# Reading a nanobody interface on Ras GTPase-activating protein 1

The target is the SH3 domain of human Ras GTPase-activating protein 1. Its site combines two short stretches of strand with surrounding loops, offering hydrophobic side chains, exposed backbone and several acidic groups. The binder is a 115-residue nanobody. All structures and binding effects here come from computation, not from experiment.

Target sequence: GSSGSSGRRVRAILPYTKVPDTDEISFLKGDMFIVHNELEDGWMWVTNLRTDEQGLIVEDLVEEVSGPSSG

Starting nanobody: QVQLQESGGGLVQAGGSLRLSCAASGSILDIMIETWYRQAPGKQREWVATMVYLGLQAYASSVEGRFTLSRDNAKNTVYLQMNSLKPEDTAVYYCNLRIGGRKYWGQGTQVTVSS

Co-folded model of the target and the binder:
Amino acid sequence: GSSGSSGRRVRAILPYTKVPDTDEISFLKGDMFIVHNELEDGWMWVTNLRTDEQGLIVEDLVEEVSGPSSG
Amino acid sequence: QVQLQESGGGLVQAGGSLRLSCAASGSILDIMIETWYRQAPGKQREWVATMVYLGLQAYASSVEGRFTLSRDNAKNTVYLQMNSLKPEDTAVYYCNLRIGGRKYWGQGTQVTVSS
Repeated sequence: GSSGSSGRRVRAILPYTKVPDTDEISFLKGDMFIVHNELEDGWMWVTNLRTDEQGLIVEDLVEEVSGPSSG
Repeated sequence: QVQLQESGGGLVQAGGSLRLSCAASGSILDIMIETWYRQAPGKQREWVATMVYLGLQAYASSVEGRFTLSRDNAKNTVYLQMNSLKPEDTAVYYCNLRIGGRKYWGQGTQVTVSS
């Protein structure tokens, strides 16, 4: 939903190589992402902060980051 | 729809071992990602471990070195081997499998570790 685009951050716990010719992005363990939209089945539209690539990742391979949201 | 059957839980003394199983119904499926979570009474669900198809694994620091993921793709079954169990490992354990782009959850299995 549109109300969920608060820019929360997640970090990759495992690397991933995208399936070619898809909207997925590849990433390395430890990469940080800004989450723009949460989709069905744990897919997320994100920006990888290291590479500036935007695309789909799955929540299975990331962990929540306790950033400034507590402040 | 794919259904998951968890088993292998139970009561065990501290220092003991259990192996949890999570079997997916149907034909041989491409399990892309296996994740285990656990939830103790009154606590939020906590991530335990994740394995991707090619065998890369990640573990929560509280279980690393004691728990090991494995799978038997011929049986659509994934396993969590739990060694050196501690009372703080007491929880309902849930498997989650990503198959065909979708996520499926098991119903949970109780693990109780007595001191």

Residues are numbered sequentially along each chain, not by an antibody scheme. Each candidate makes one mutation in the current lead, the best nanobody so far, and is compared with it.

## CDR3 and CDR1 at the target's Asp60

Q: Arg98 in CDR3 forms a salt bridge with target Asp60, packs against Val58 and Asp60, and hydrogen-bonds to the Asp41 backbone. What does Arg98Phe do?

A: Computed binding goes down sharply, and no reliable pose emerges. Phenylalanine has neither a charge nor a side-chain hydrogen-bond donor, which probably leaves this acidic patch without a partner.

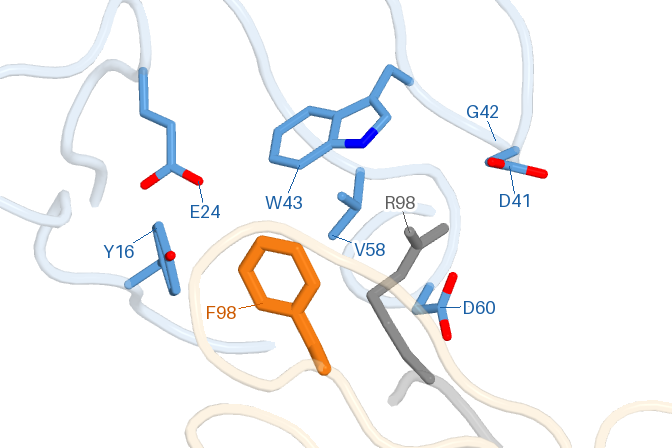
Arg98Phe near target Asp41, Val58 and Asp60, with the old side chain gray, the new one orange and target residues blue. The close-ups each come from a single predicted structure, whose polar contacts are dashed; the discussion ignores those that don't recur across predictions.

Q: Tryptophan is larger and has a ring NH. How does Arg98Trp fare in place of arginine's links to target Asp41, Val58 and Asp60?

A: It sends computed binding far down, and the model cannot place the nanobody with confidence. One donor on a rigid, neutral ring seems a poor substitute for a flexible, charged side chain.

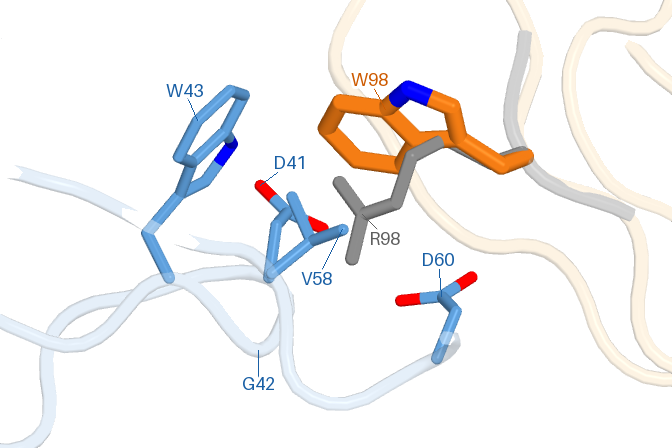
Arg98Trp laid onto the earlier design's pose, beside target Asp41, Trp43, Val58 and Asp60.

Q: Ile33 in CDR1 rests against target Asp60 and Leu61. What follows from Ile33Ser?

A: Computed binding goes down, and the pose is uncertain. Small, polar serine probably cannot reproduce isoleucine's hydrophobic fit against Leu61.

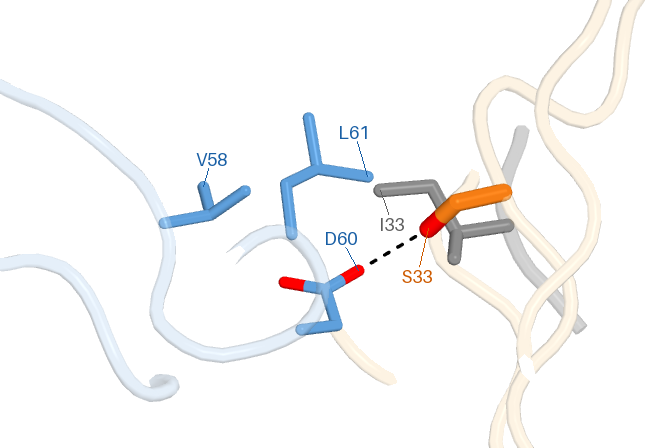
Ile33Ser beside target Val58, Asp60 and Leu61.

Q: Arg98Asn puts a short amide where arginine reaches target Asp41, Val58 and Asp60. What is the effect?

A: Computed binding drops steeply, with no trustworthy pose. Asparagine can donate hydrogen bonds but likely lacks the reach and charge needed here. The starting nanobody remains the current lead.

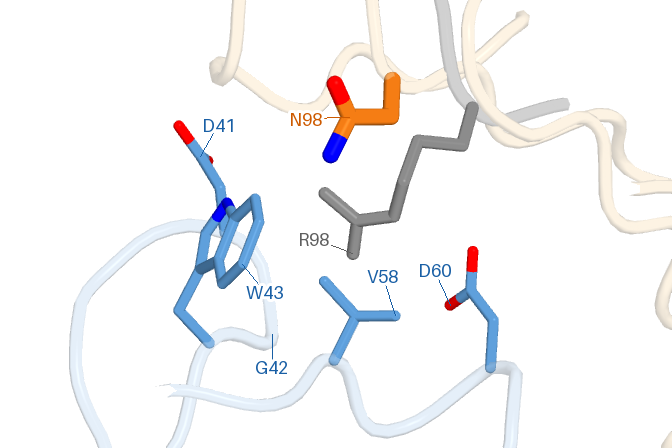
Arg98Asn with target Asp41, Val58 and Asp60.

## The target's Pro15 loop and Trp43

Q: Val52 in CDR2 only grazes target Leu14 and Leu61. What happens with Val52Asn?

A: Computed binding goes up, and this candidate becomes the current lead. Asn52 packs against Leu14 and hydrogen-bonds to the Pro15 backbone. The neighboring binder residue, Tyr53, now lies against target Tyr16 and bonds to the Thr17 backbone. A compact amide probably suits this spot because it can pair with exposed backbone, as valine's side chain cannot.

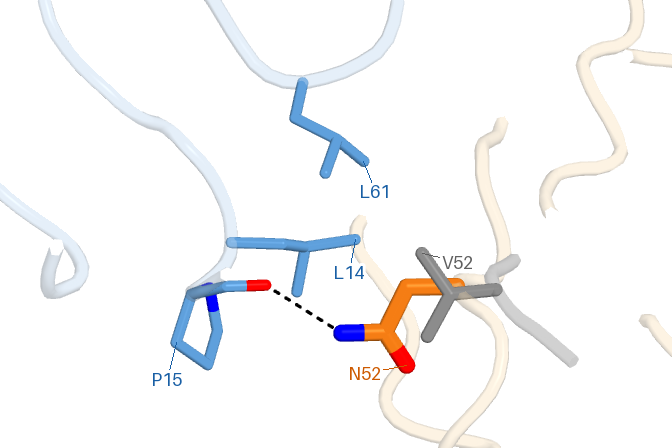
Val52Asn beside target Leu14, Pro15 and Leu61.

Q: Gly101 in CDR3 makes a backbone hydrogen bond to target Trp43. What does Gly101Arg change?

A: Up goes computed binding, so Arg101 joins Asn52 in the current lead. The backbone bond persists, while the side chain packs against Trp43 and forms a salt bridge with target Glu24. Having a side chain to cover surface that glycine left bare may explain the gain, though this candidate alone cannot separate packing from charge.

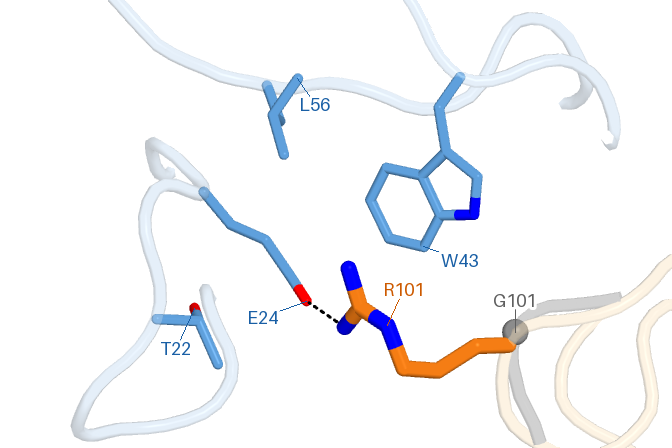
Gly101Arg among target Thr22, Glu24, Trp43 and Leu56.

## Around the target's Asp60 and Leu14

Q: Arg98 still contacts target Asp41, Val58 and Asp60. How does the charge reversal Arg98Glu turn out?

A: Computed binding goes down by a wide margin. Glu98 merely brushes target Trp43 and Val58, probably repelled by the nearby acids. The binder's Thr35 and Tyr37 pick up Asp60, and Arg101 reaches target Val19. However, binder Ile33 and Lys103 lose their packing on Asp60, as Arg102 does on Asp41.

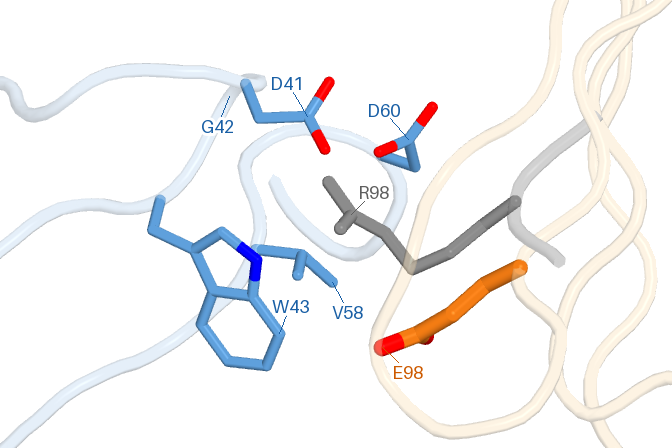
Arg98Glu near target Asp41, Trp43, Val58 and Asp60.

Q: Ile33Tyr enlarges the side chain lying against target Asp60 and Leu61. What results?

A: Computed binding falls a long way. Tyr33 touches the same two residues, but other contacts shift. Binder Thr50 trades target Leu14 for Ile13, Asn52 loses its bond to Pro15, and Tyr53 comes off Tyr16. Binder Trp47 and Lys103 gain packing on target Glu63 and Glu59, respectively. The ring probably takes up too much room and displaces CDR2.

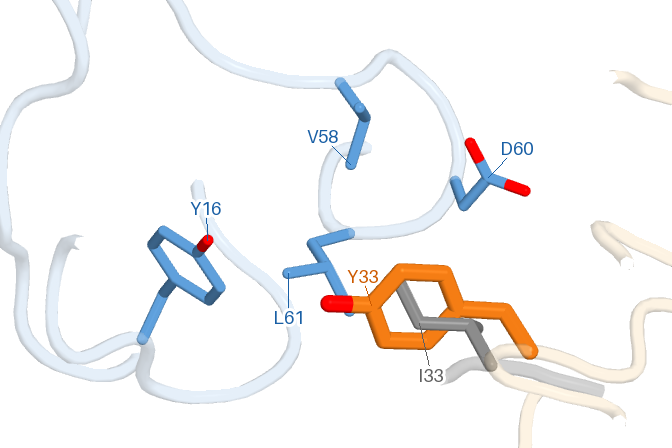
Ile33Tyr with target Tyr16, Val58, Asp60 and Leu61.

Q: Thr50 in CDR2 sits against target Leu14. What does removing a methyl group with Thr50Ser do?

A: Computed binding goes down. Ser50 makes only glancing contact with target Ile13, Leu14 and Asp60, although binder Asn52 gains packing on Leu61. The methyl likely provides a snug fit against Leu14.

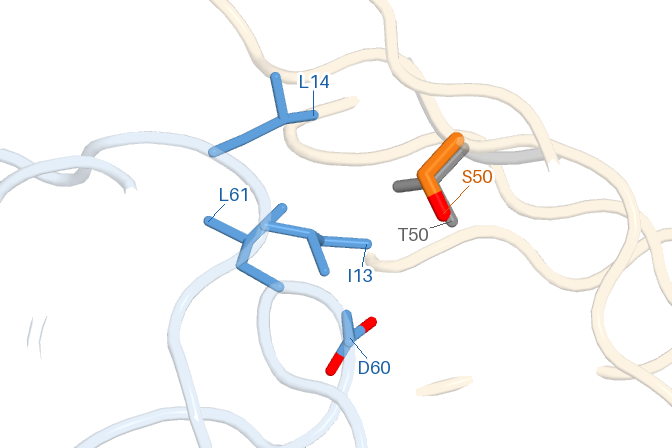
Thr50Ser near target Ile13, Leu14, Asp60 and Leu61.

Q: And if Thr50Arg replaces that contact on target Leu14 with a long, charged side chain?

A: The drop in computed binding is large. Arg50 packs against target Ile13 and Asp60 and bonds to the backbones of Asp60 and Val62, while binder Met32 reaches Tyr16. Yet positions 50 and 52 both stop packing on Leu14, and binder Lys103 loses its packing on Asp41. The new hydrogen bonds apparently cannot repay the disturbed fit.

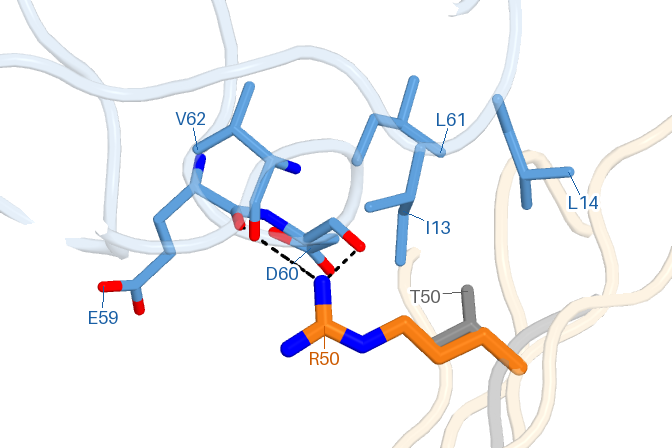
Thr50Arg beside target Ile13, Leu14, Asp60 and Val62.

Q: Arg98Lys keeps a positive charge where arginine meets target Asp41, Val58 and Asp60. How does it compare with the current lead?

A: Computed binding goes down, though less than with the earlier replacements. Lys98 forms a salt bridge with target Glu24 instead, hydrogen-bonds to Tyr16 and packs against Trp43 and Val58. Binder Lys103 also loses its packing on Asp60. Charge seems to help, but arginine's broad tip is probably needed to engage Asp41 and Asp60 together. The current lead keeps Arg98.

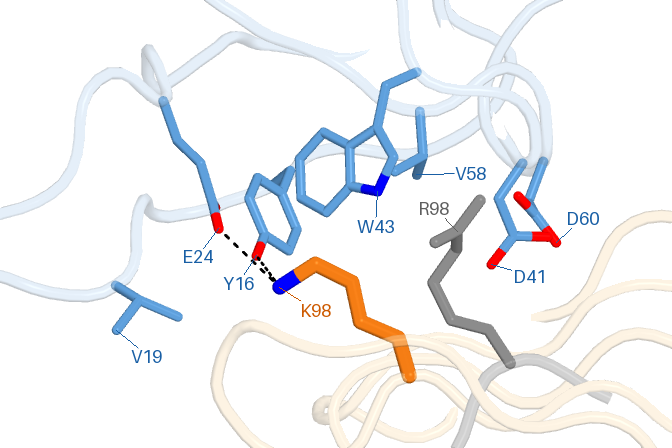
Arg98Lys among target Tyr16, Glu24, Asp41, Trp43, Val58 and Asp60.

## The target's Trp43, Asp41 and Ile13–Thr17 loop

Q: Arg101 pairs with target Glu24, packs against Trp43 and bonds to it through the backbone. What does Arg101Met do?

A: Computed binding holds about steady. Met101 retains both Trp43 interactions without the salt bridge, suggesting that the charge contributes little. The current lead keeps Arg101.

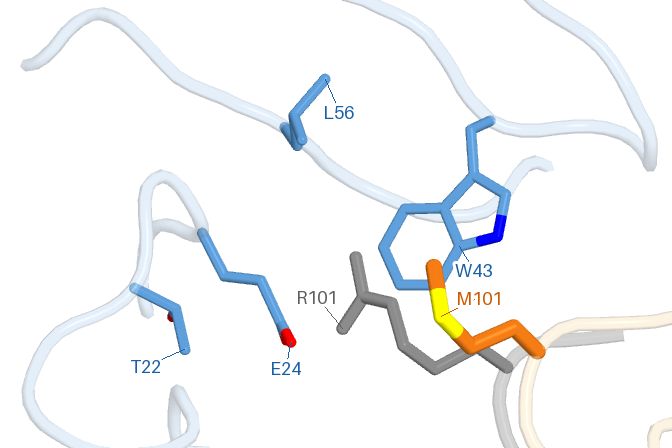
Arg101Met near target Glu24 and Trp43.

Q: Asn52 touches target Leu14 and bonds to the Pro15 backbone. What comes of Asn52Phe?

A: Computed binding goes down heavily, and no dependable pose is found. Like valine, phenylalanine cannot make the side-chain hydrogen bond, and its ring may also crowd the loop.

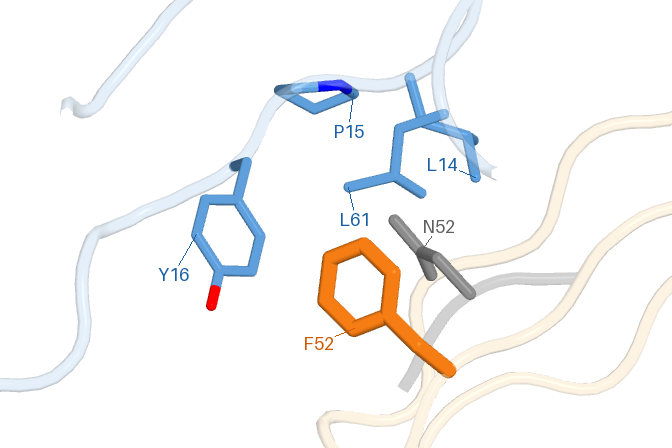
Asn52Phe beside target Leu14, Pro15, Tyr16 and Leu61.

Q: Ala58 in CDR2 lies against target Ile13 and Leu14. How does Ala58Leu fare?

A: This mutation takes computed binding down. Leu58 touches the same two residues, so the contacts do not explain the loss. The space may simply be too tight for leucine.

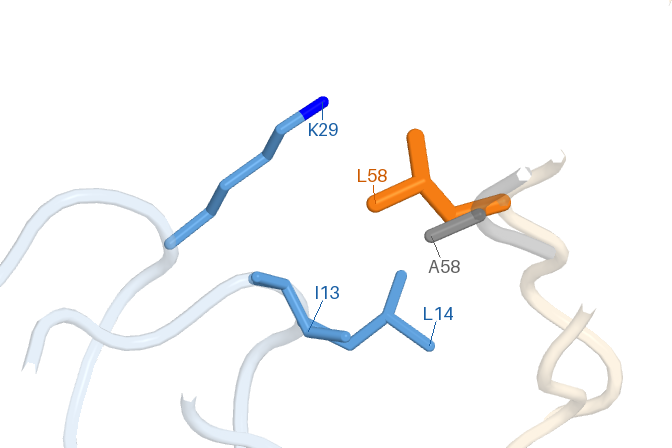
Ala58Leu with target Ile13, Leu14 and Lys29.

Q: Arg102 in CDR3 packs against target Asp41. What is the effect of Arg102Phe?

A: Computed binding is essentially unchanged, and the mutation is not carried forward. Phe102 also packs against Asp41. Arginine made no salt bridge here, which may be why its charge is dispensable.

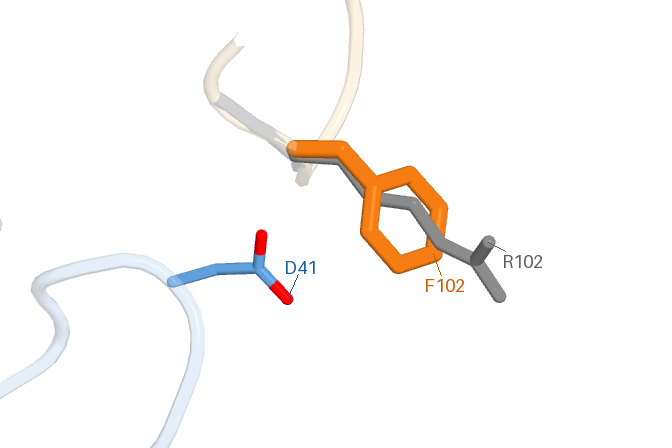
Arg102Phe next to target Asp41.

Q: Arg101Thr shortens the side chain that contacts target Glu24 and Trp43. What happens?

A: Computed binding stays level, and the current lead stands. Thr101 loses Glu24 but keeps the packing and backbone bond at Trp43. Even a short side chain appears sufficient.

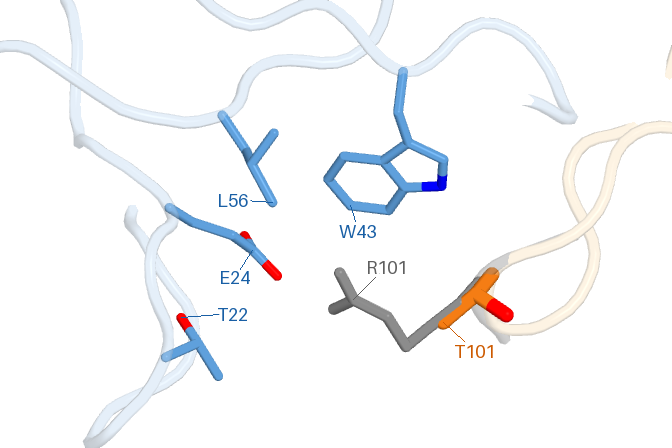
Arg101Thr near target Thr22, Glu24 and Trp43.

Q: What about Arg101Trp, which sets a large ring where arginine meets target Glu24 and Trp43?

A: There is no real change in computed binding, so Arg101 stays. Trp101 packs against both residues and preserves the backbone bond. All four side chains tried here touch Trp43, making that contact a plausible source of the advantage over glycine.

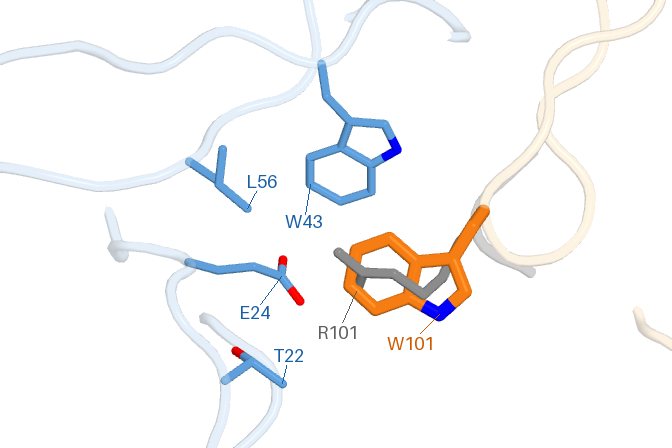
Arg101Trp beside target Glu24, Trp43 and Leu56.

Q: Tyr53 in CDR2 lies against target Tyr16 and bonds to the Thr17 backbone. What does Tyr53Ser do?

A: Computed binding remains about the same, and the current lead keeps tyrosine. Ser53 makes no lasting target contact, and binder Lys103 loses its backbone bond to Asp41. Tyr53's contacts therefore seem to add little, suggesting that the gain from Val52Asn comes mainly from asparagine itself.

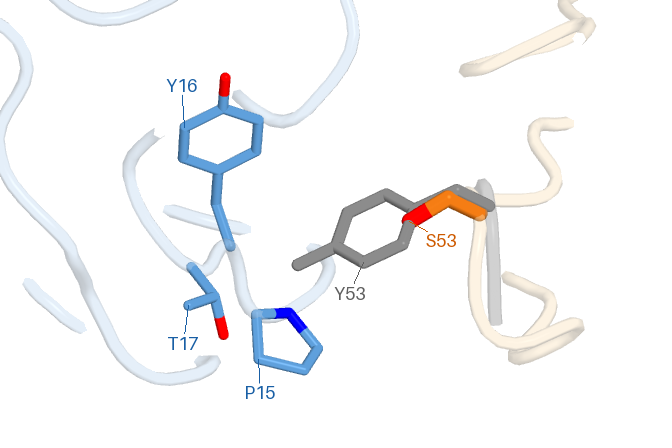
Tyr53Ser near target Pro15, Tyr16 and Thr17.

## The interface as a whole

The best design overall is Val52Asn+Gly101Arg. Its computed binding is far above the starting nanobody's, and its interface is predicted with confidence.

Final nanobody: QVQLQESGGGLVQAGGSLRLSCAASGSILDIMIETWYRQAPGKQREWVATMNYLGLQAYASSVEGRFTLSRDNAKNTVYLQMNSLKPEDTAVYYCNLRIGRRKYWGQGTQVTVSS

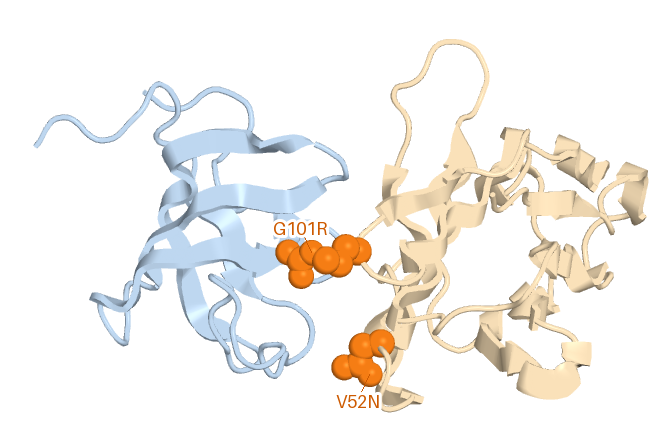
The final complex, with the target pale blue, the binder pale orange and the side chains that differ from the start as orange spheres.

The predictions favor arginine at binder position 98, spanning the target's Asp41 backbone, Val58 and Asp60. Every replacement tried lowers computed binding, even lysine. They also favor asparagine at 52, bonded to the target's Pro15 backbone, and a side chain at 101 to lie against Trp43, where arginine, methionine, threonine and tryptophan serve about equally.

Along the target's Ile13, Leu14 and Leu61, the predictions favor a close fit from modest side chains: isoleucine at binder position 33, threonine at 50 and alanine at 58. Positions 53 and 102 each tolerate the one change tried. The binder's Trp47, Leu56 and Lys103 also touch the target, but their importance is untested.

The changes to avoid, on these predictions, are a neutral or acidic residue at 98, added bulk at 33, 50, 52 or 58, and trimming 33 or 50 to serine.